# Tuning a minibinder against a clostridial YopX domain protein

The target was a YopX protein domain-containing protein from Clostridia, possibly just one domain of it: MFCLKGYNQMLKKWIEMKILDDGTVLVDDWEHIEEGSIKRYTEQMDMEKKMLWEDDQIVDMQTGKCMIIRFGEYETYCVEEEQIMKNVGFYLETRTGENLPLGNLSGYAKKLEEPIW

The starting design was a helical minibinder of 92 residues: GLGLSEEDLELIRRFIELLKRAMSEEIESVSDEFREVYEKLEDRIKDKKLRQILLNAFVPFFHNIGLSTEELVFAISKGIDAIERFLEEDNQ

This is the structural model for those sequences.
């Protein structure tokens, strides 16, 4: 089961949607969802129990770094392979393009209500 | 070559020293200086691979506050190993 959200242009608000294992979308107003607005739910919440979605900006309250939640291919350094290795999934991206795995977001993240970049 | 100045190398050596101290001292006693050193490196280092390695050591340092001593030592050791191996590779 996947939990997504999209912007409904008729209702002028974000709505949550589910995609079943067979690809069926459980939302009546699918055709009114703005193309390109779809975001994946990370299945985690921030420190204040706010849901965290793809493209949300957060501040890491332990380090002070501001980052964006992304989904896709990202790189990390693997000591055993002595090289940068690629992974697929959710990750955090810094302003200068460095990547980190999510980890446990509720332990450190605070959702930013307004984007800072 | 990375084009690291002696000042850059001194900051990297200090960064490693603070990681080592965190393994044997209270991590909170070094965290302010560690943040300052990281911020200076972040402003100076342009090599993307080295920047990624430093970030990978910086964030877990703070995220491991309150973990057991064994878990903390493991996490910090991985950061130190990554930095040292990168610098050795550049010297070859």
């Amino acid at each position: 089961m996947f939990c997504l959200k999209g912007y409904n242009q008729m209702l002028k608000k974000w709505i949550e949607m589910k995609i079943l294992d067979d690809g069926t979308v459980l939302v009546d107003d699918w055709e009114h969802i703005e193309e390109g607005s779809i975001k994946r739910y990370t299945e985690q919440m921030d420190m204040e129990k706010k849901m965290l979605w793809e493209d949300d900006q957060i501040v890491d309250m332990q380090t002070g770094k501001c980052m964006i939640i992304r989904f896709g291919e990202y790189e990390t350094y693997c000591v055993e392979e002595e090289q940068i290795m690629k992974n697929v999934g959710f990750y955090l991206e810094t302003r200068t393009g460095e990547n980190l795995p999510l980890g446990n977001l509720s332990g450190y993240a605070k959702k930013l209500e307004e984007p800072i970049w | 070559g990375l084009g690291l100045s002696e000042e850059d190398l001194e900051l990297i050596r200090r960064f490693i020293e603070l990681l080592k101290r965190a393994m044997s001292e209270e991590i909170e006693s070094v965290s302010d200086e560690f943040r300052e050193v990281y911020e200076k490196l972040e402003d100076r280092i342009k090599d993307k691979k080295l920047r990624q390695i430093l970030l990978n050591a910086f964030v877990p340092f703070f995220h491991n506050i309150g973990l057991s001593t064994e878990e903390l030592v493991f996490a910090i050791s991985k950061g130190i190993d990554a930095i040292e191996r990168f610098l050795e590779e550049d010297n070859q």

The binder's third helix lay across the site, meeting a hydrophobic spot at the target's L100, the aromatic ring of Y77, the charged K65 and E98, and a loop carrying Q62 and T63. The binder's second helix also reached that loop and K65, while its fourth approached the target's Y77, V79 and E82.

All structures and binding changes here are a computational model's predictions, and none was observed experimentally. Each round altered the current lead, the best design up to that point, and was compared with it. Changes always refer to binder residues.

## Round 1: I53->G + L55->K

Both positions lay in the third helix. I53 rested against the target's Y77, and L55 against its K65, E98 and L100. With I53->G + L55->K, the binder was predicted to hold the target much more loosely, and the pair was discarded.

The model could not place the variant reliably. Glycine removes a side chain and tends to destabilize helices, while lysine brings a charge into a hydrophobic contact. Either could have done the damage.

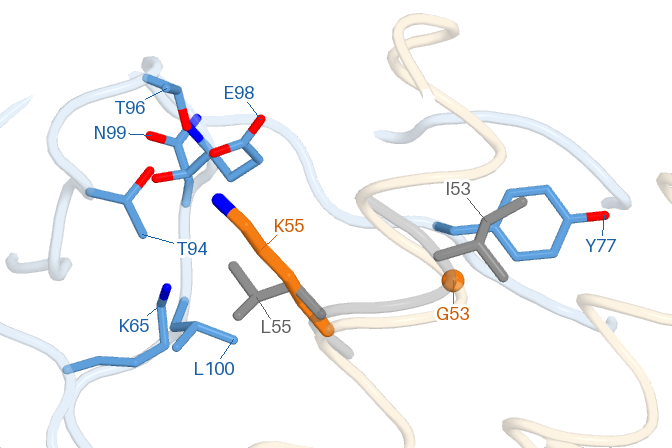
I53->G + L55->K laid onto the earlier pose near the target's K65, Y77, E98 and L100, with old side chains gray, new ones orange and target residues blue. These views use one predicted model apiece and draw its polar contacts as dashes; a bond that most other predictions lack is treated as absent in the text.

## Round 2: N56->S

N56, also in the third helix, only grazed the target's Y77, N99 and L100. It seemed from the prediction that the N56->S variant bound less strongly than the current lead, so asparagine stayed.

No dependable pose emerged, and such light contacts explain little. The length and hydrogen-bonding groups of the amide may have suited this spot better than a short hydroxyl.

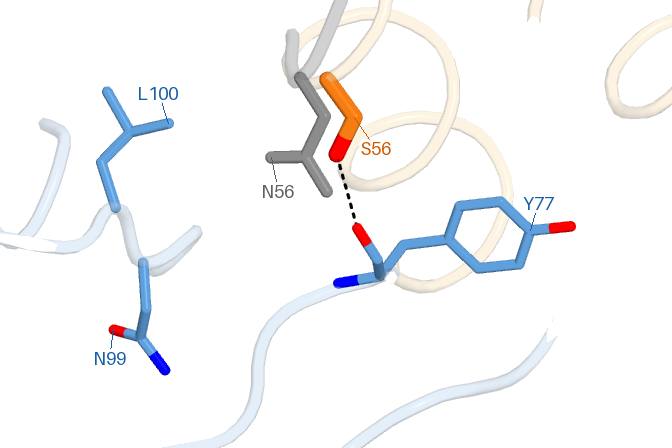
N56->S beside the target's Y77, N99 and L100.

## Round 3: L55->A

This round changed L55 alone, at its contact with the target's K65, E98 and L100. Following L55->A, the modelled complex was far less stable, and leucine was retained.

The binder's position became uncertain. Alanine favors helices, so the likelier cause was the loss of hydrophobic bulk against L100 and the carbon stems of the two charged target residues.

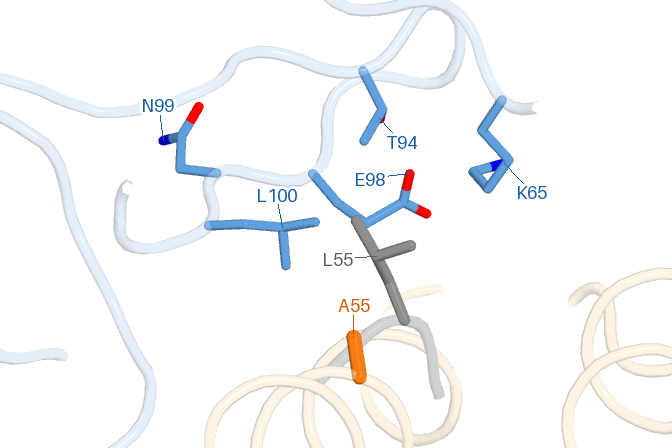
L55->A among the target's K65, T94, E98 and L100.

## Round 4: Q52->N

From the third helix, Q52 lay against the target's E98 and hydrogen-bonded to the backbone of N99. For Q52->N, predicted binding deteriorated sharply, and the change was dropped.

The model found no convincing arrangement. Asparagine has the same amide on a chain one carbon shorter, which suggests that reaching the target backbone mattered.

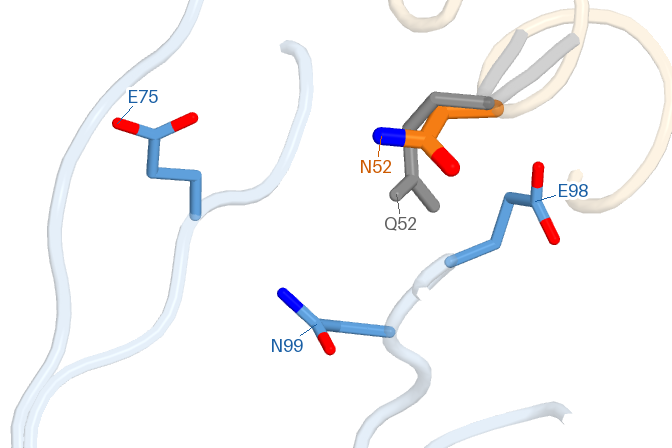
Q52->N laid onto the earlier pose, with the target's E75, E98 and N99.

## Round 5: R35->H + R85->Y

R35, in the second helix, touched the target's T63 and hydrogen-bonded to the backbone of Q62 and T63. R85, in the fourth, bonded to the backbone of the target's V79 and formed a salt bridge with its E82. Carrying R35->H + R85->Y, the design was expected to be a much weaker binder, and both arginines stayed.

There was no trustworthy pose to inspect. Two long, positive hydrogen-bond donors had been replaced together, so the loss could not be assigned to either.

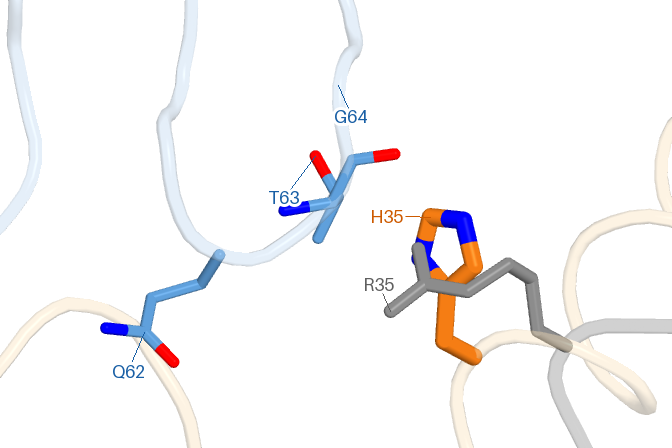
R35->H beside the target's Q62, T63 and G64.

## Round 6: A82->V

The binder's A82, in the fourth helix, sat against the target's Y77. With A82->V, the computed binding was looser, and alanine was kept.

The variant could not be positioned with confidence. A branched side chain may have crowded the tyrosine, and valine is also less comfortable in a helix.

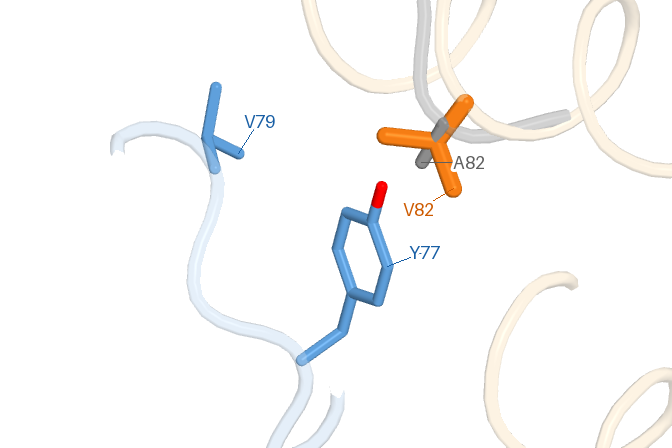
A82->V next to the target's Y77 and V79.

## Round 7: Y38->W

Y38, in the second helix, just brushed the target's K65. The Y38->W variant appeared in the model to bind much less strongly, and it was set aside.

No reliable pose was found, and the faint original contact did not explain so large a loss. The bigger ring may have been hard to accommodate.

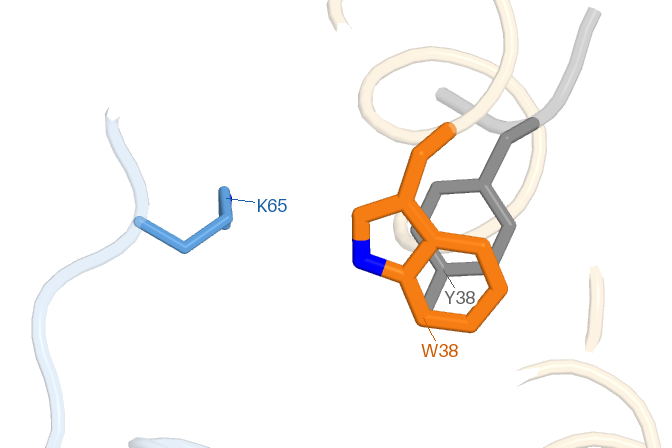
Y38->W near the target's K65.

## Round 8: G79->Y

G79, in the binder's fourth helix, had no lasting contact with the target. Following G79->Y, the complex was predicted to be more stable, and this variant became the current lead.

The new ring settled against the target's Y77 and V79, probably covering hydrophobic surface that glycine had left open. The binder's N56 now touched Y77 and hydrogen-bonded to its backbone, and Q52 reached the target's I84. In exchange, the binder's K49 left Y77 and R35 lost its bond to the target's T63.

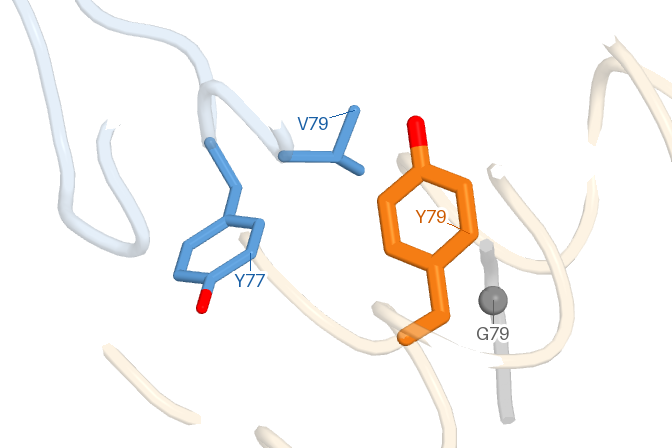
G79->Y with the target's Y77 and V79.

## Round 9: Q52->R

The binder's Q52 now lay against the target's T76, I84 and E98, still bonded to the N99 backbone. For Q52->R, modelled binding fell steeply, so glutamine remained.

The placement was too uncertain to read. With both a shorter and a longer replacement faring badly, the position seemed to need a closely fitted amide.

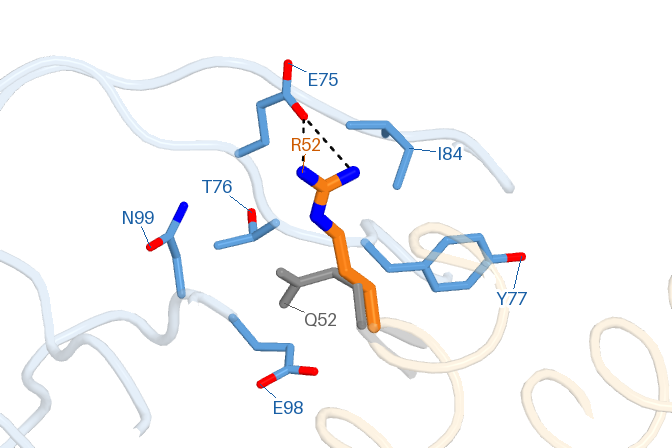
Q52->R amid the target's E75, T76, I84, E98 and N99.

## Round 10: R35->W

In the current lead, R35 hydrogen-bonded to the backbone of the target's Q62. Carrying R35->W, the design was predicted to be a weaker binder and was not taken forward.

Tryptophan leaned on the target's T63 and K65, and the binder's Q52 gained a bond to the target's E75 backbone. The bond to Q62 was gone, however, and the added packing apparently did not replace it.

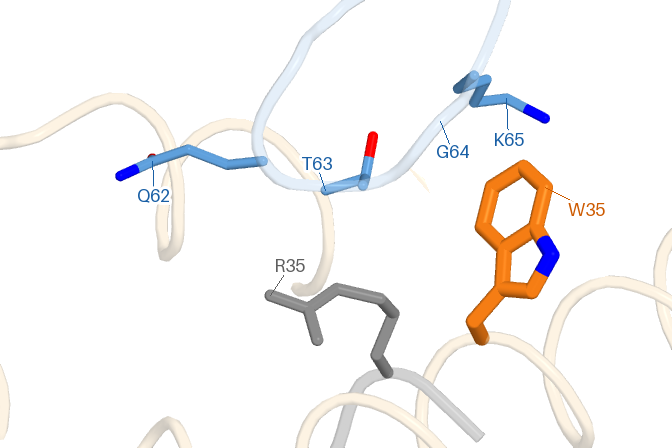
R35->W near the target's Q62, T63 and K65.

## Round 11: I65->E

I65, in the loop after the binder's third helix, made no consistent target contact. With I65->E, the binder was predicted to grip more tightly, and this became the current lead.

Glutamate formed a hydrogen bond with the target's N104. An idle hydrophobic residue had given way to an acceptor facing a polar loop, which plausibly extended the interface.

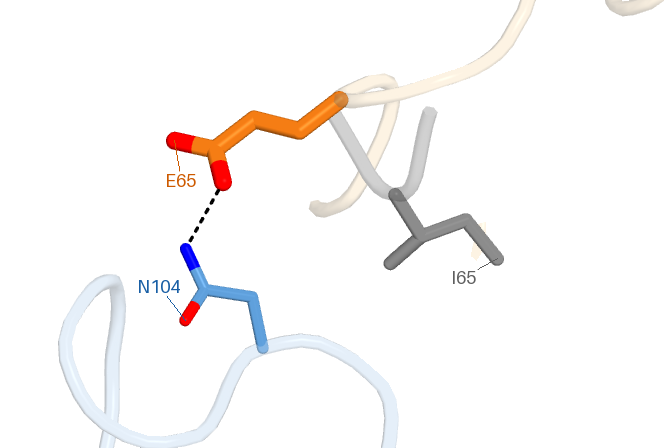
I65->E beside the target's N104.

## Round 12: Q52->R

This change was tried again in the design carrying E65, where Q52 still touched the target's T76, I84 and E98 and bonded to the N99 backbone. It seemed from the model that the Q52->R variant bound far less strongly, and it was again rejected.

Arginine made a salt bridge with the target's E75 and touched I84, but lost the N99 bond. Its binder neighbors suffered too: R51 no longer packed against E98, I53 left Y77, and N56 lost its bond to the Y77 backbone. A new salt bridge probably could not pay for unsettling the helix's fit.

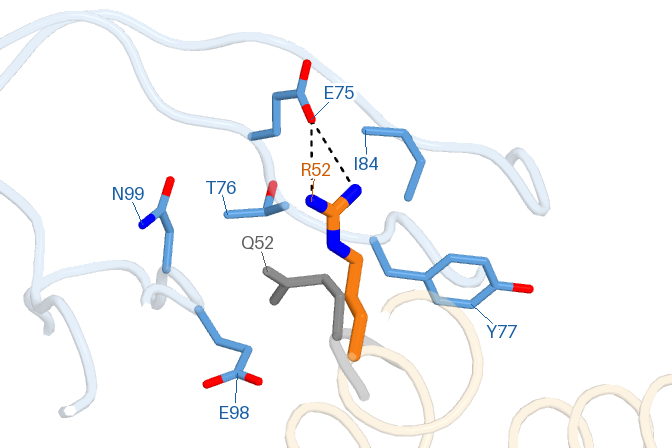
Q52->R with the target's E75, Y77, I84, E98 and N99.

## Round 13: R51->M

R51, in the third helix, lay against the target's T96 and E98, hydrogen-bonding to the first and forming a salt bridge with the second. Following R51->M, the computed complex was about equally stable, and the current lead stood.

Methionine kept only the packing against E98, while the binder's D43 gained a salt bridge with the target's R95. Either that compensated, or arginine's polar contacts had contributed little.

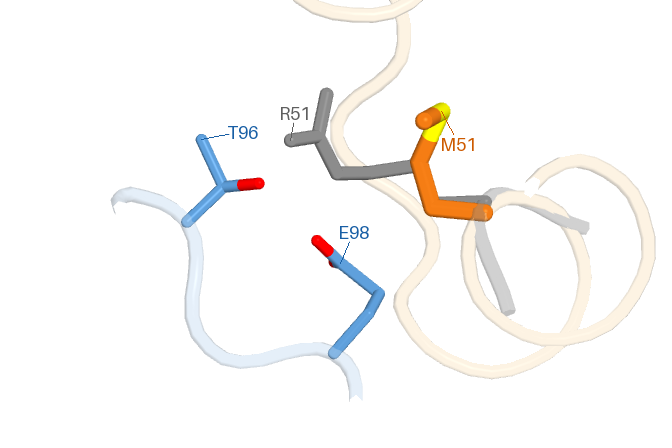
R51->M beside the target's T96 and E98.

## Round 14: R35->Y

Here R35 hydrogen-bonded to the backbone of both Q62 and T63 on the target. For R35->Y, predicted binding deteriorated, and arginine stayed.

Tyrosine touched T63 and bonded to its backbone, but not to Q62. The binder's R85 gained a bond to the target's Y77, while Y38 and F58 left the target's K65 and Q52 left its T76. As with tryptophan, a rigid ring seemed a poor substitute for a flexible donor reaching Q62.

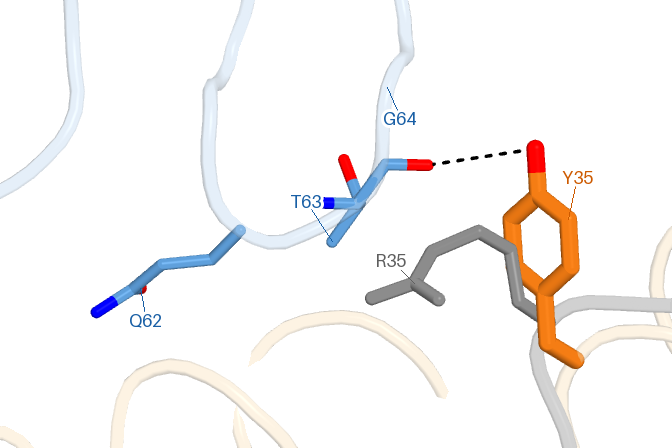
R35->Y near the target's Q62, T63 and G64.

## Round 15: V59->H

V59, in the third helix, touched the target's L100. Carrying V59->H, the design was expected to be a stronger binder, and it took over as the current lead.

Histidine kept L100 and also reached the target's Y108, so the likely gain came from a ring spanning both. The binder's F74 picked up the target's V79, although Y38 and F58 lost contact with the target's K65.

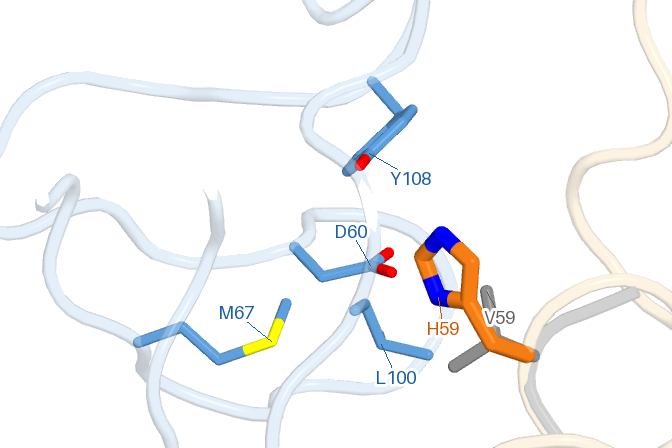
V59->H with the target's D60, M67, L100 and Y108.

## Round 16: I53->V + N64->P

I53 rested on the target's Y77, while N64, in the loop after the third helix, had no persistent target contact. With I53->V + N64->P, the modelled binding was tighter, and both changes entered the current lead.

Valine still met Y77, and proline made no regular contact. The binder's Y38 and F62 regained the target's K65 and Q62 respectively, while R51 left its T96. Proline might have stiffened the loop, or valine might have fitted more neatly, but neither was tested alone.

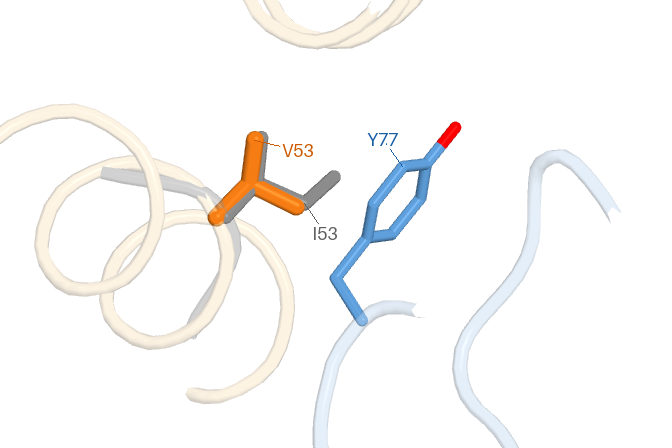
I53->V against the target's Y77.

## Round 17: N56->I

By now the binder's N56 hydrogen-bonded to the target's T76 and the Y77 backbone, and also lay against Y77. The N56->I variant appeared in the prediction to bind much less strongly, and it was discarded.

Isoleucine cannot make those bonds and only skimmed the surrounding target residues. The binder's Y38, K49 and Q52 lost packing as well, though R51 returned to the target's T96. Together with the serine result, this suggested a need for both the polarity and the reach of asparagine.

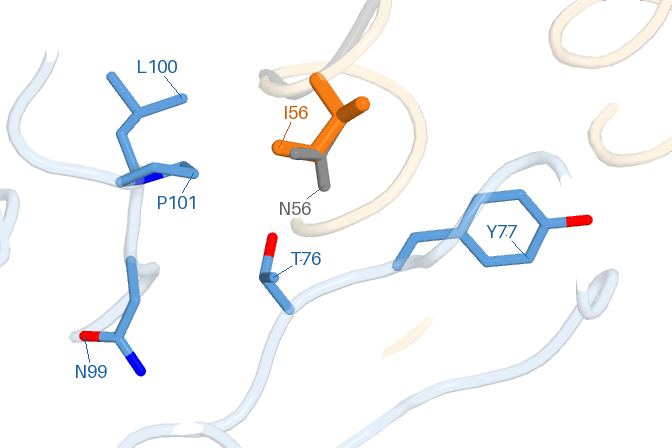
N56->I among the target's T76, Y77, N99, L100 and P101.

## Round 18: E42->Y + E65->Y

E42, in the second helix, formed a salt bridge with the target's K65. The binder's E65 touched the target's G103 and N104 and bonded to the N104 backbone. Following E42->Y + E65->Y, the predicted complex was far less stable, and both glutamates stayed.

Y42 touched and hydrogen-bonded to the target's T96 instead of pairing with K65, while Y65 kept the packing without the backbone bond. The binder's R51 regained T96, but Q52 and N56 both lost bonds to the target's T76. These polar losses probably outweighed the gains, though the two changes could not be separated.

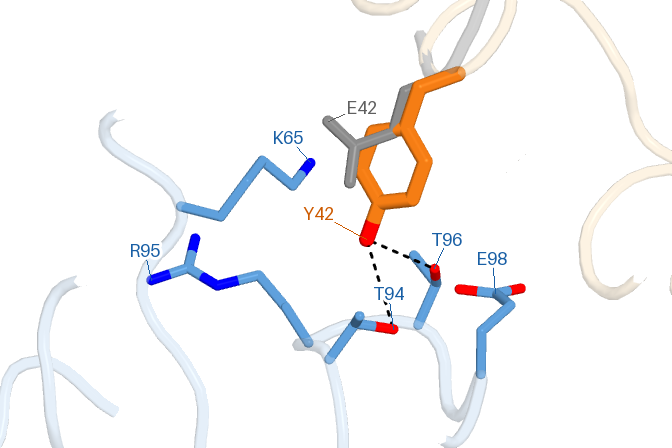
E42->Y near the target's K65, R95, T96 and E98.

## Round 19: F74->L

F74, in the fourth helix, touched the target's V79. For F74->L, computed binding was essentially unchanged, and phenylalanine was kept.

Leucine no longer held contact with V79. The binder's F62, K78 and R85 also lost interactions, while R51 gained a bond to the target's T96 backbone. The even outcome suggested that the F74 contact was dispensable.

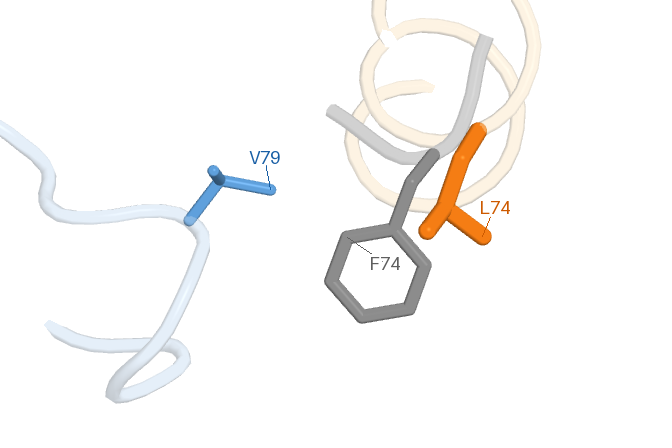
F74->L beside the target's V79.

## The final design

The best design overall came from round 16: GLGLSEEDLELIRRFIELLKRAMSEEIESVSDEFREVYEKLEDRIKDKKLRQVLLNAFHPFFHPEGLSTEELVFAISKYIDAIERFLEEDNQ

It carried I53->V + V59->H + N64->P + I65->E + G79->Y. It was predicted to bind far better than the starting design, and the model was confident of its interface.

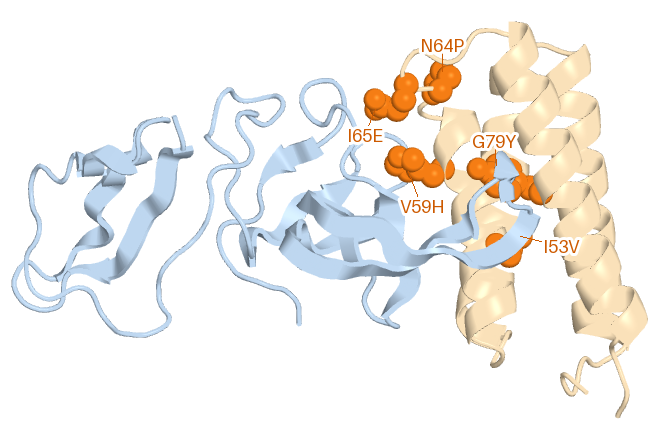
The final complex, with the target pale blue, the binder pale orange and the side chains that differ from the start as orange spheres.

## What this target wants from a binder

The predictions favor a third helix that combines hydrophobic packing with well-placed amides. On the binder, L55 supplies bulk against the target's K65, T94, E98 and L100. Q52 and N56 hydrogen-bond to the target's T76 and to the backbone of N99 and Y77 respectively, and every replacement tried at these three positions lowered predicted binding.

Around that center, the predictions favor rings at binder position 79, covering the target's Y77 and V79, and at position 59, spanning its L100 and Y108. They also favor arginine at 35 for the target's Q62 backbone and glutamate at 65 for its N104. Valine at 53 and proline at 64 are supported only as a pair. The binder's E42 and R85 were never changed alone, while positions 51 and 74 each tolerated a hydrophobic substitute.

The predictions argue against shrinking the binder's L55, enlarging its Y38 or A82, putting an aromatic ring at 35, or giving up the backbone hydrogen bond at 52 for a salt bridge.